Fitting a nanobody to a DUF7668 domain

The nanobody covered a patch of a DUF7668 domain-containing protein from Bacillota made of one face of a helix, the strand residues near the end of the chain, and neighbouring loops. Much of this surface was nonpolar or uncharged, with acidic side chains alongside. Nothing here was measured: every structure and every outcome is a prediction.

Target sequence: MTEQHREQAIETVKNILHVLHEKRYEDLPSCVDEMEFDDTETIRECIQGTLEMNDFDAFDEYGVPCSFQPQYEYHHEVRFYEYSDASGFAVDYELTSGGELTYLCLQLIFLYRDGGLKRIFHTIDPQ

Starting nanobody: QVQLQESGGGLEQAGDSLRLSCAASGLTLSYYAMGWFRQAPGKEREFVAYISSVGDYTYYTNSVKGRFTISRDNAKNTVYLQMNSLKPEDTAVYYCARSRRLFGTVEESNYDYWGQGTQVTVSS

The two are predicted to dock like this:
């Protein structure tokens, strides 16, 4: 994984967070090359319903510092996990709202291809 | 103590209805999809239905579609399976499970908490 790949992955995360922050779920497909689950209205209803039930409104933009439990130092950064077969890497980012952990995590997959990366929206799931 | 507990199983006649309940204690269901699986004697456990974390999306295996309805009440930390038009082939132990996922899945490996099961027996 090159520095250029890392920068491209971070830019993808930023774009997704901006779309999610504005609740523009219909625009999620424009941030990636493929979505593993592409019914964006179902995604909106499930995610926004889950946030509402837990007294959250919208996800923060990329890089907003979070409050976290006092026993751990923890900053929200893009975490990179290279696949052992060298086919690509996974990325995760813990999602916050109003600076608080939602306990939902954005997960992306990036596959090496001629001319760059194939960017795949994998899931938003509880940790 | 973390527990999923199924109830409502029993002996029914073909064509009857039965409602299963699954109550959680020591864990919350509100972030998680929930599923029902069943295991007939001598067979592998199979997927029956799942429901998304907020209940807005449901999915059923073909053999129960139109007869079974999965639902949830997150305030009661409970999930339900309404089983109508029962058939002898519905005879099985029914298991409730909590997914690691916000959206449901048919893949048993994505469920990390399981109940003990409740027996449903349907005679012809």
């Amino acid at each position: 994984m090159t520095e250029q790949h890392r920068e491209q992955a971070i830019e993808t995360v930023k774009n997704i967070l901006h779309v999610l922050h504005e609740k523009r779920y219909e625009d999620l497909p424009s941030c990636v090359d493929e979505m593993e689950f592409d019914d964006t209205e179902t995604i909106r209803e499930c995610i926004q319903g889950t946030l509402e039930m837990n007294d959250f409104d919208a996800f923060d933009e990329y890089g907003v510092p979070c409050s976290f439990q006092p026993q751990y130092e923890y900053h929200h950064e893009v975490r990179f996990y290279e696949y052992s077969d060298a086919s690509g890497f996974a990325v995760d980012y813990e999602l916050t709202s109003g600076g608080e952990l939602t306990y939902l995590c954005l997960q992306l997959i990036f596959l090496y291809r001629d001319g760059g990366l194939k960017r795949i929206f994998h899931t938003i799931d509880p940790q | 103590q973390v527990q999923l507990q199924e109830s409502g199983g029993g002996l029914e006649q073909a064509g009857d209805s039965l409602r299963l309940s699954c109550a959680a204690s020591g864990l919350t269901l509100s972030y998680y999809a929930m599923g029902w699986f069943r295991q007939a004697p001598g067979k592998e456990r199979e997927f029956v239905a799942y429901i998304s974390s907020v209940g807005d999306y449901t999915y059923y295996t073909n053999s129960v579609k139109g007869r079974f309805t999965i639902s949830r009440d997150n305030a009661k930390n409970t999930v339900y399976l309404q089983m109508n038009s029962l058939k002898p082939e519905d005879t099985a132990v029914y298991y409730c499970a909590r997914s690691r996922r916000l959206f449901g899945t048919v893949e048993e490996s994505n469920y990390d908490y399981w109940g003990q099961g409740t027996q449903v027996t349907v005679s012809s």

Residues are numbered sequentially along each chain, not by an antibody scheme. At the start, the binder's CDR2 lay along the target helix from Thr42 to Met53, CDR1 reached from that helix to the target's Pro126, and CDR3 spanned the helix and the target's Asp125. Each variant was made from the best design so far, called the parent, and all mutations were in the binder.

Variant 1. R101M and F103Y changed two CDR3 residues. Arg101 had formed a salt bridge with the target's Asp125, and Phe103 had rested against its Thr42, Ile43 and Cys46. Per the model, the pair probably impaired recognition severely, and no reliable pose emerged. Methionine cannot form a salt bridge and tyrosine adds a polar hydroxyl, so either could have been responsible.

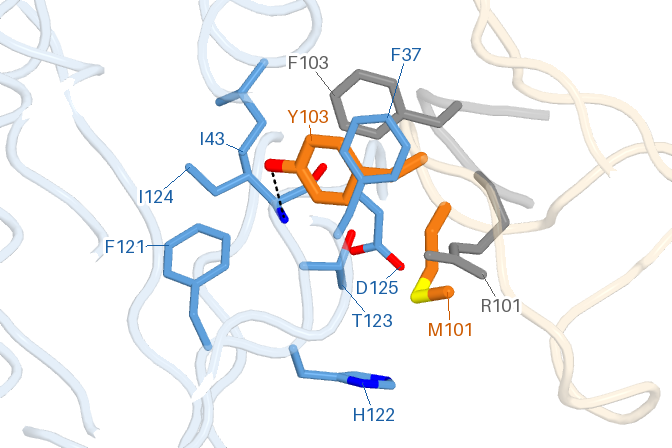
R101M and F103Y, with old side chains in gray, new ones in orange, and target residues including Phe37, Ile43 and Asp125 in blue. Each close-up shows one of several predicted models, with close polar atoms joined by dashes; a bond that most other predictions lack is treated as absent in the text.

Variant 2. S53Y and V54M enlarged neighbours in CDR2, where Ser53 had hydrogen-bonded to the target's Thr50 and Val54 had touched its Gly49, Thr50 and Met53. This was likely a poorer binder than the parent, and its position on the target was uncertain. A tyrosine may not fit where a small serine met the helix, though the methionine could also have contributed.

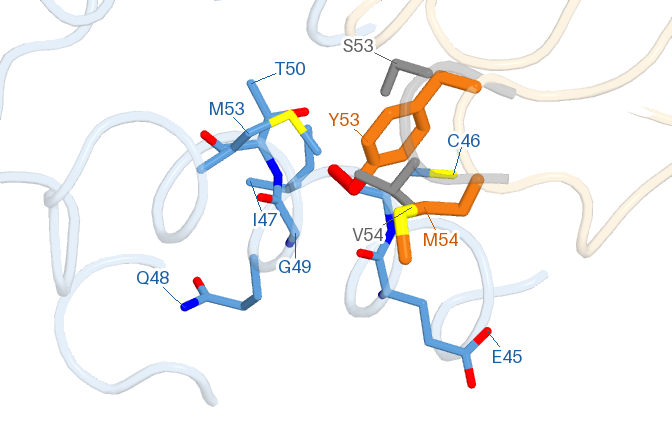
S53Y and V54M beside the target's Gly49, Thr50 and Met53.

Variant 3. S52F replaced a CDR2 serine that only grazed the target's Cys46, and F103H replaced the phenylalanine lying on its Thr42, Ile43 and Cys46. Predicted affinity was lower than the parent's, with no dependable pose. Crowding at position 52 and a more polar ring at 103 were both plausible causes.

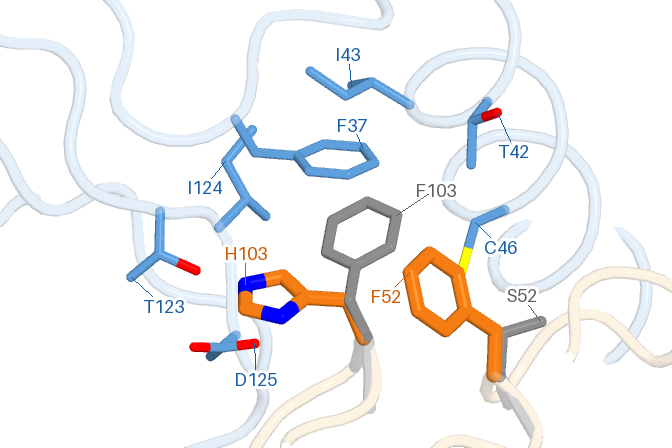
S52F and F103H, laid onto the parent's pose, near the target's Thr42, Ile43 and Cys46.

Variant 4. Y31F removed the hydroxyl from a CDR1 tyrosine that touched the target's Thr50, Asn54, Thr102, Tyr103, Leu104 and Pro126 and hydrogen-bonded to the Thr102 backbone. V54Y replaced the valine over the target's Gly49, Thr50 and Met53. The variant was thought to be better able to bind and became the parent. Phe31 kept the packing without the hydrogen bond, Tyr54 lay on the target's Cys46, Gly49 and Met53, and the binder's Ser30 gained a hydrogen bond to the target's Asn54. Glycine leaves room on a helix for a ring to lie flat, which may have helped, but the mutations were not tested separately.

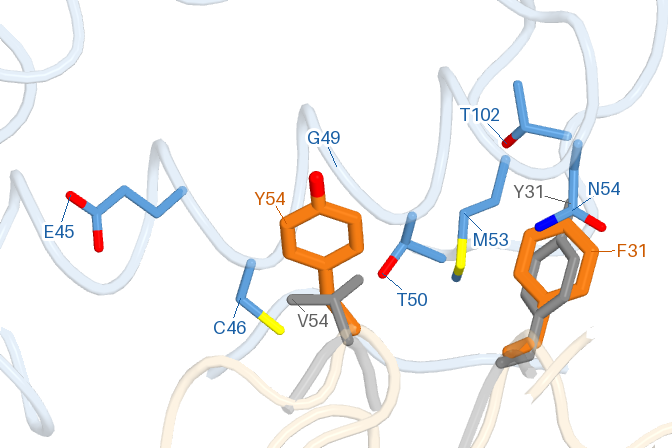
Y31F and V54Y with the target's Cys46, Gly49, Thr50, Met53, Asn54 and Thr102.

Variant 5. S30K put lysine in place of the CDR1 serine now hydrogen-bonded to the target's Asn54. With it in place, predicted binding fell sharply, and the model could not settle on a pose. A long, charged side chain presumably could not reproduce the serine's close polar contact.

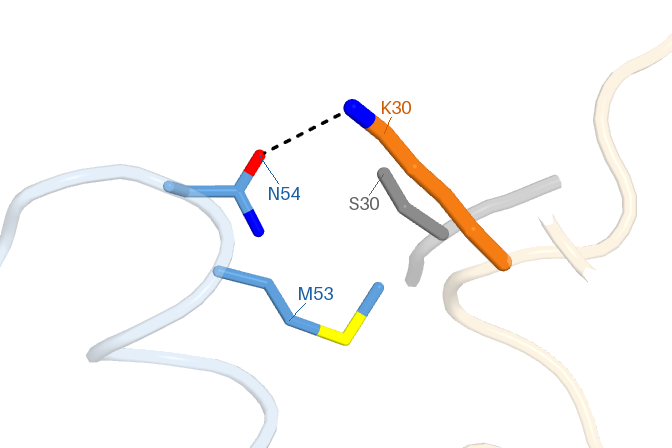
S30K next to the target's Met53 and Asn54.

Variant 6. Y54M swapped the ring covering the target's Cys46, Gly49 and Met53 for a flexible chain. The computed affinity dropped steeply, and no trustworthy pose was found. Since valine had also supported a pose here, the site may prefer a relatively rigid side chain to one that is merely hydrophobic.

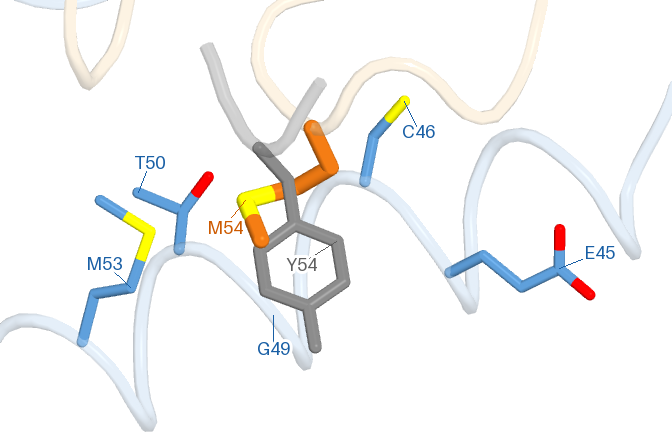
Y54M over the target's Cys46, Gly49 and Met53.

Variant 7. F31Y restored the hydroxyl to the ring sitting between the target's helix and Pro126, while F103L replaced the CDR3 phenylalanine on its Thr42, Ile43 and Cys46. According to the model, this probably enhanced recognition, and both mutations were carried forward. Tyr31 regained its hydrogen bond to the target's Thr102 backbone, and Leu103 touched the target's Phe37 and Cys46. The gain could have come from the bond, the new nonpolar fit, or both.

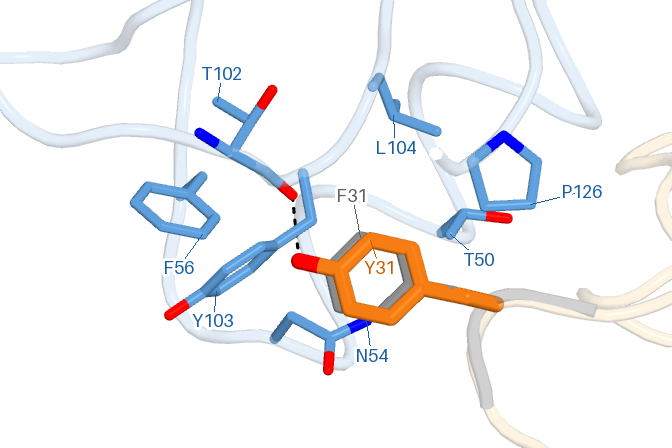
F31Y among the target's Thr50, Asn54, Thr102, Tyr103, Leu104 and Pro126.

Variant 8. D56F replaced a CDR2 aspartate that touched the target's Glu45 and Cys46 and hydrogen-bonded to the Cys46 backbone, despite sharing the charge of Glu45. The result was likely a far poorer binder than the parent and had no convincing pose. Removing the like charge apparently did not make up for a bulky ring unable to hydrogen-bond.

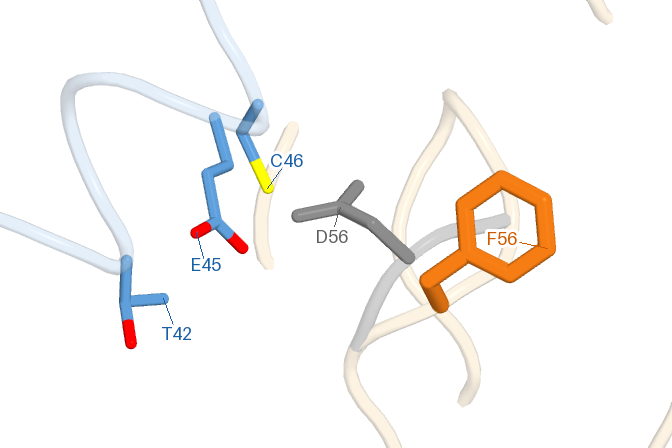
D56F beside the target's Thr42, Glu45 and Cys46.

Variant 9. S52L enlarged the serine at the edge of the target's Cys46, and L103P replaced the leucine against its Phe37 and Cys46. Modelled affinity was much lower, and the pose was unresolved. Proline may have distorted CDR3, or leucine may have crowded CDR2.

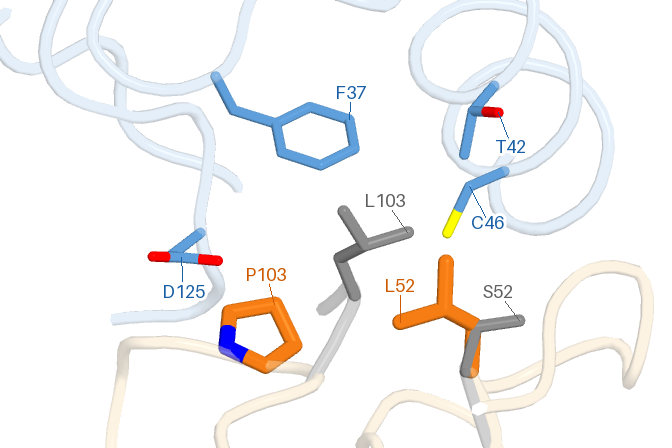
S52L and L103P, laid onto the parent's pose, near the target's Phe37 and Cys46.

Variant 10. R101D reversed the charge of the arginine paired with the target's Asp125. This was expected to leave the nanobody far less able to bind, and it could not be placed with confidence. The likely reason was that an attraction had become a repulsion, consistent with the poor showing of the earlier variant carrying a neutral methionine here.

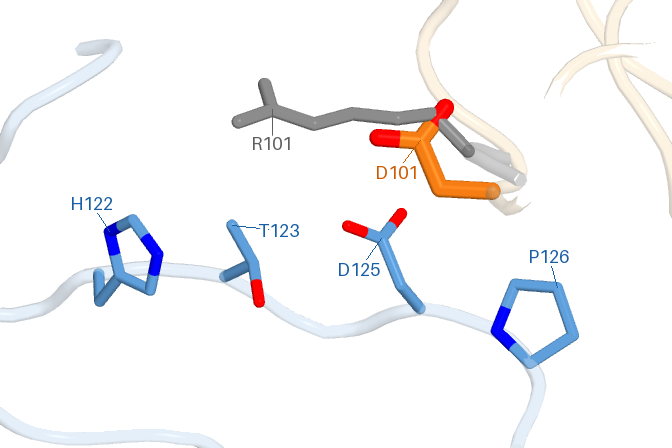
R101D, laid onto the parent's pose, by the target's Thr123, Asp125 and Pro126.

Variant 11. R100F and L102S both lay in CDR3. Arg100 had only brushed the target's Asp125 and Pro126, whereas Leu102 had nestled among its Cys46, Ile47, Thr50 and Pro126, with a backbone hydrogen bond to Asp125. Predicted binding fell a long way, leaving no credible pose. Serine would leave that largely nonpolar site underfilled, although losing a positive charge near Asp125 may also have mattered.

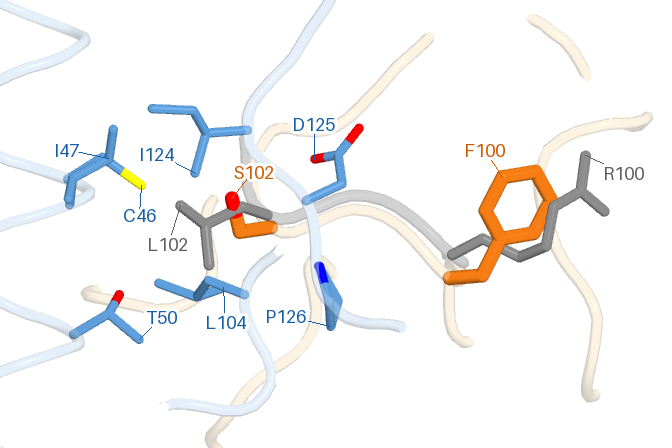
R100F and L102S, laid onto the parent's pose, with the target's Cys46, Ile47, Thr50, Asp125 and Pro126.

Variant 12. D56S shortened and neutralized the aspartate that sat by the target's Glu45 and bonded to its Cys46 backbone. The computed affinity slipped. Ser56 made only glancing contact with those residues, and the hydrogen bond was gone. Serine was probably too short to grip the helix.

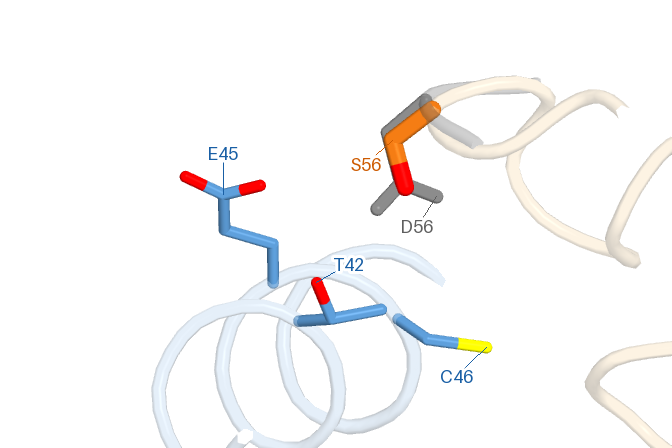
D56S near the target's Thr42, Glu45 and Cys46.

Variant 13. D56K reversed the charge beside the target's Glu45, and L103I reshaped the side chain on its Phe37 and Cys46. In the model, the pair probably impaired recognition. Ile103 kept the same partners, but Lys56 scarcely reached Glu45 and formed neither a salt bridge nor the backbone hydrogen bond. That hinted at the lysine as the cause, though an effect of isoleucine could not be excluded.

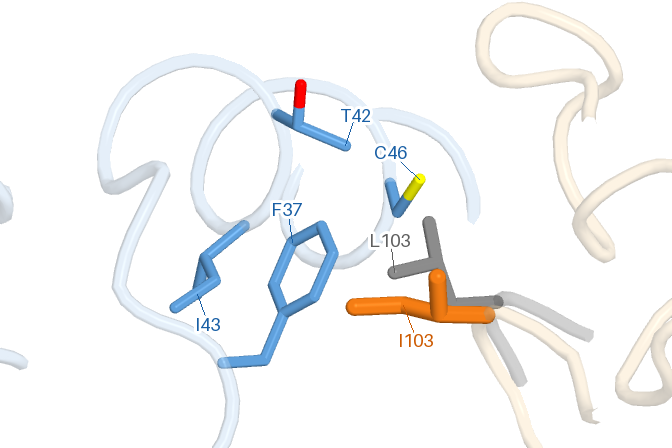
L103I with the target's Phe37, Thr42, Ile43 and Cys46.

Variant 14. Y31N put a small amide in place of the ring that bridged the target's helix, its Thr102 loop and Pro126. This was likely a weaker binder than the parent. Asn31 hydrogen-bonded to the target's Asn54 but gave up the ring's packing, and the binder's Leu102 traded the target's Ile47 and Thr50 for Leu104. As phenylalanine had been tolerated here, the missing ring probably mattered most.

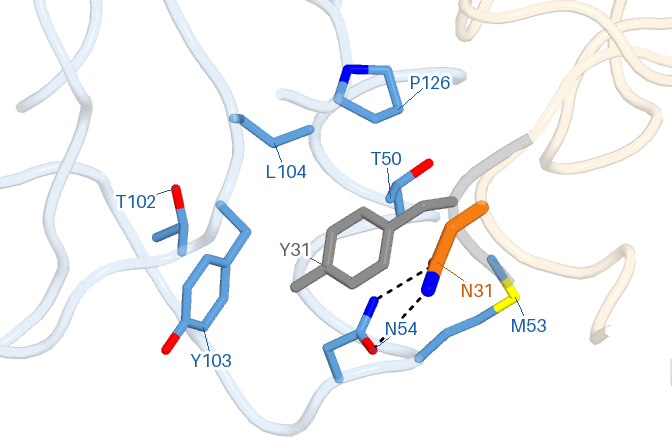
Y31N among the target's Thr50, Asn54, Thr102, Leu104 and Pro126.

Variant 15. D56N exchanged the aspartate against the target's Glu45 and Cys46 for its amide counterpart. Predicted affinity was higher than the parent's, and the mutation was kept. Asn56 still touched both residues and now hydrogen-bonded to the backbone of the target's Thr42 instead of Cys46. It seemed to relieve the repulsion while keeping the size and polarity that the site needed.

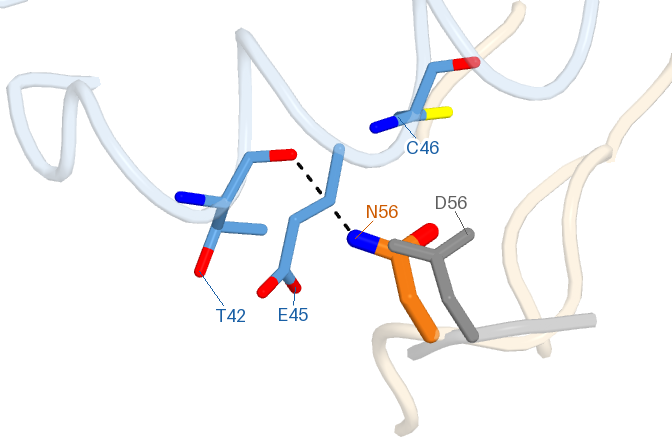
D56N against the target's Thr42, Glu45 and Cys46.

That last variant was the best overall. It differed from the start by V54Y, D56N and F103L, had a confidently modelled interface, and was predicted to bind far better.

Final nanobody: QVQLQESGGGLEQAGDSLRLSCAASGLTLSYYAMGWFRQAPGKEREFVAYISSYGNYTYYTNSVKGRFTISRDNAKNTVYLQMNSLKPEDTAVYYCARSRRLLGTVEESNYDYWGQGTQVTVSS

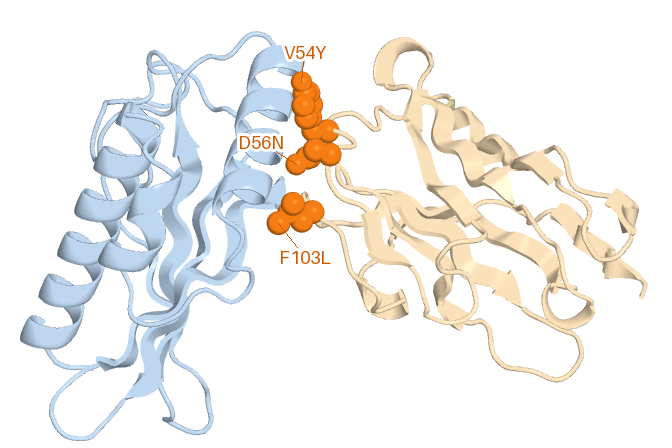
The final complex, with the target in pale blue, the binder in pale orange, and side chains that differ from the start as orange spheres.

For this target, the predictions favor a binder with an aromatic ring at position 31, between the target's helix and Pro126, and arginine at 101 to pair with the target's Asp125. Along the helix they favor tyrosine at 54, over the target's Gly49, and a neutral amide at 56 that reaches the backbone beside its Glu45. On less direct evidence, since these were changed only in pairs, they favor leucines at 102 and 103 for the nonpolar surface around the target's Cys46, and small serines at 52 and 53. They argue against lysine at 30, methionine at 54, a much shorter or bulkier residue at 56, and a negative charge facing either of the target's acids, Glu45 and Asp125.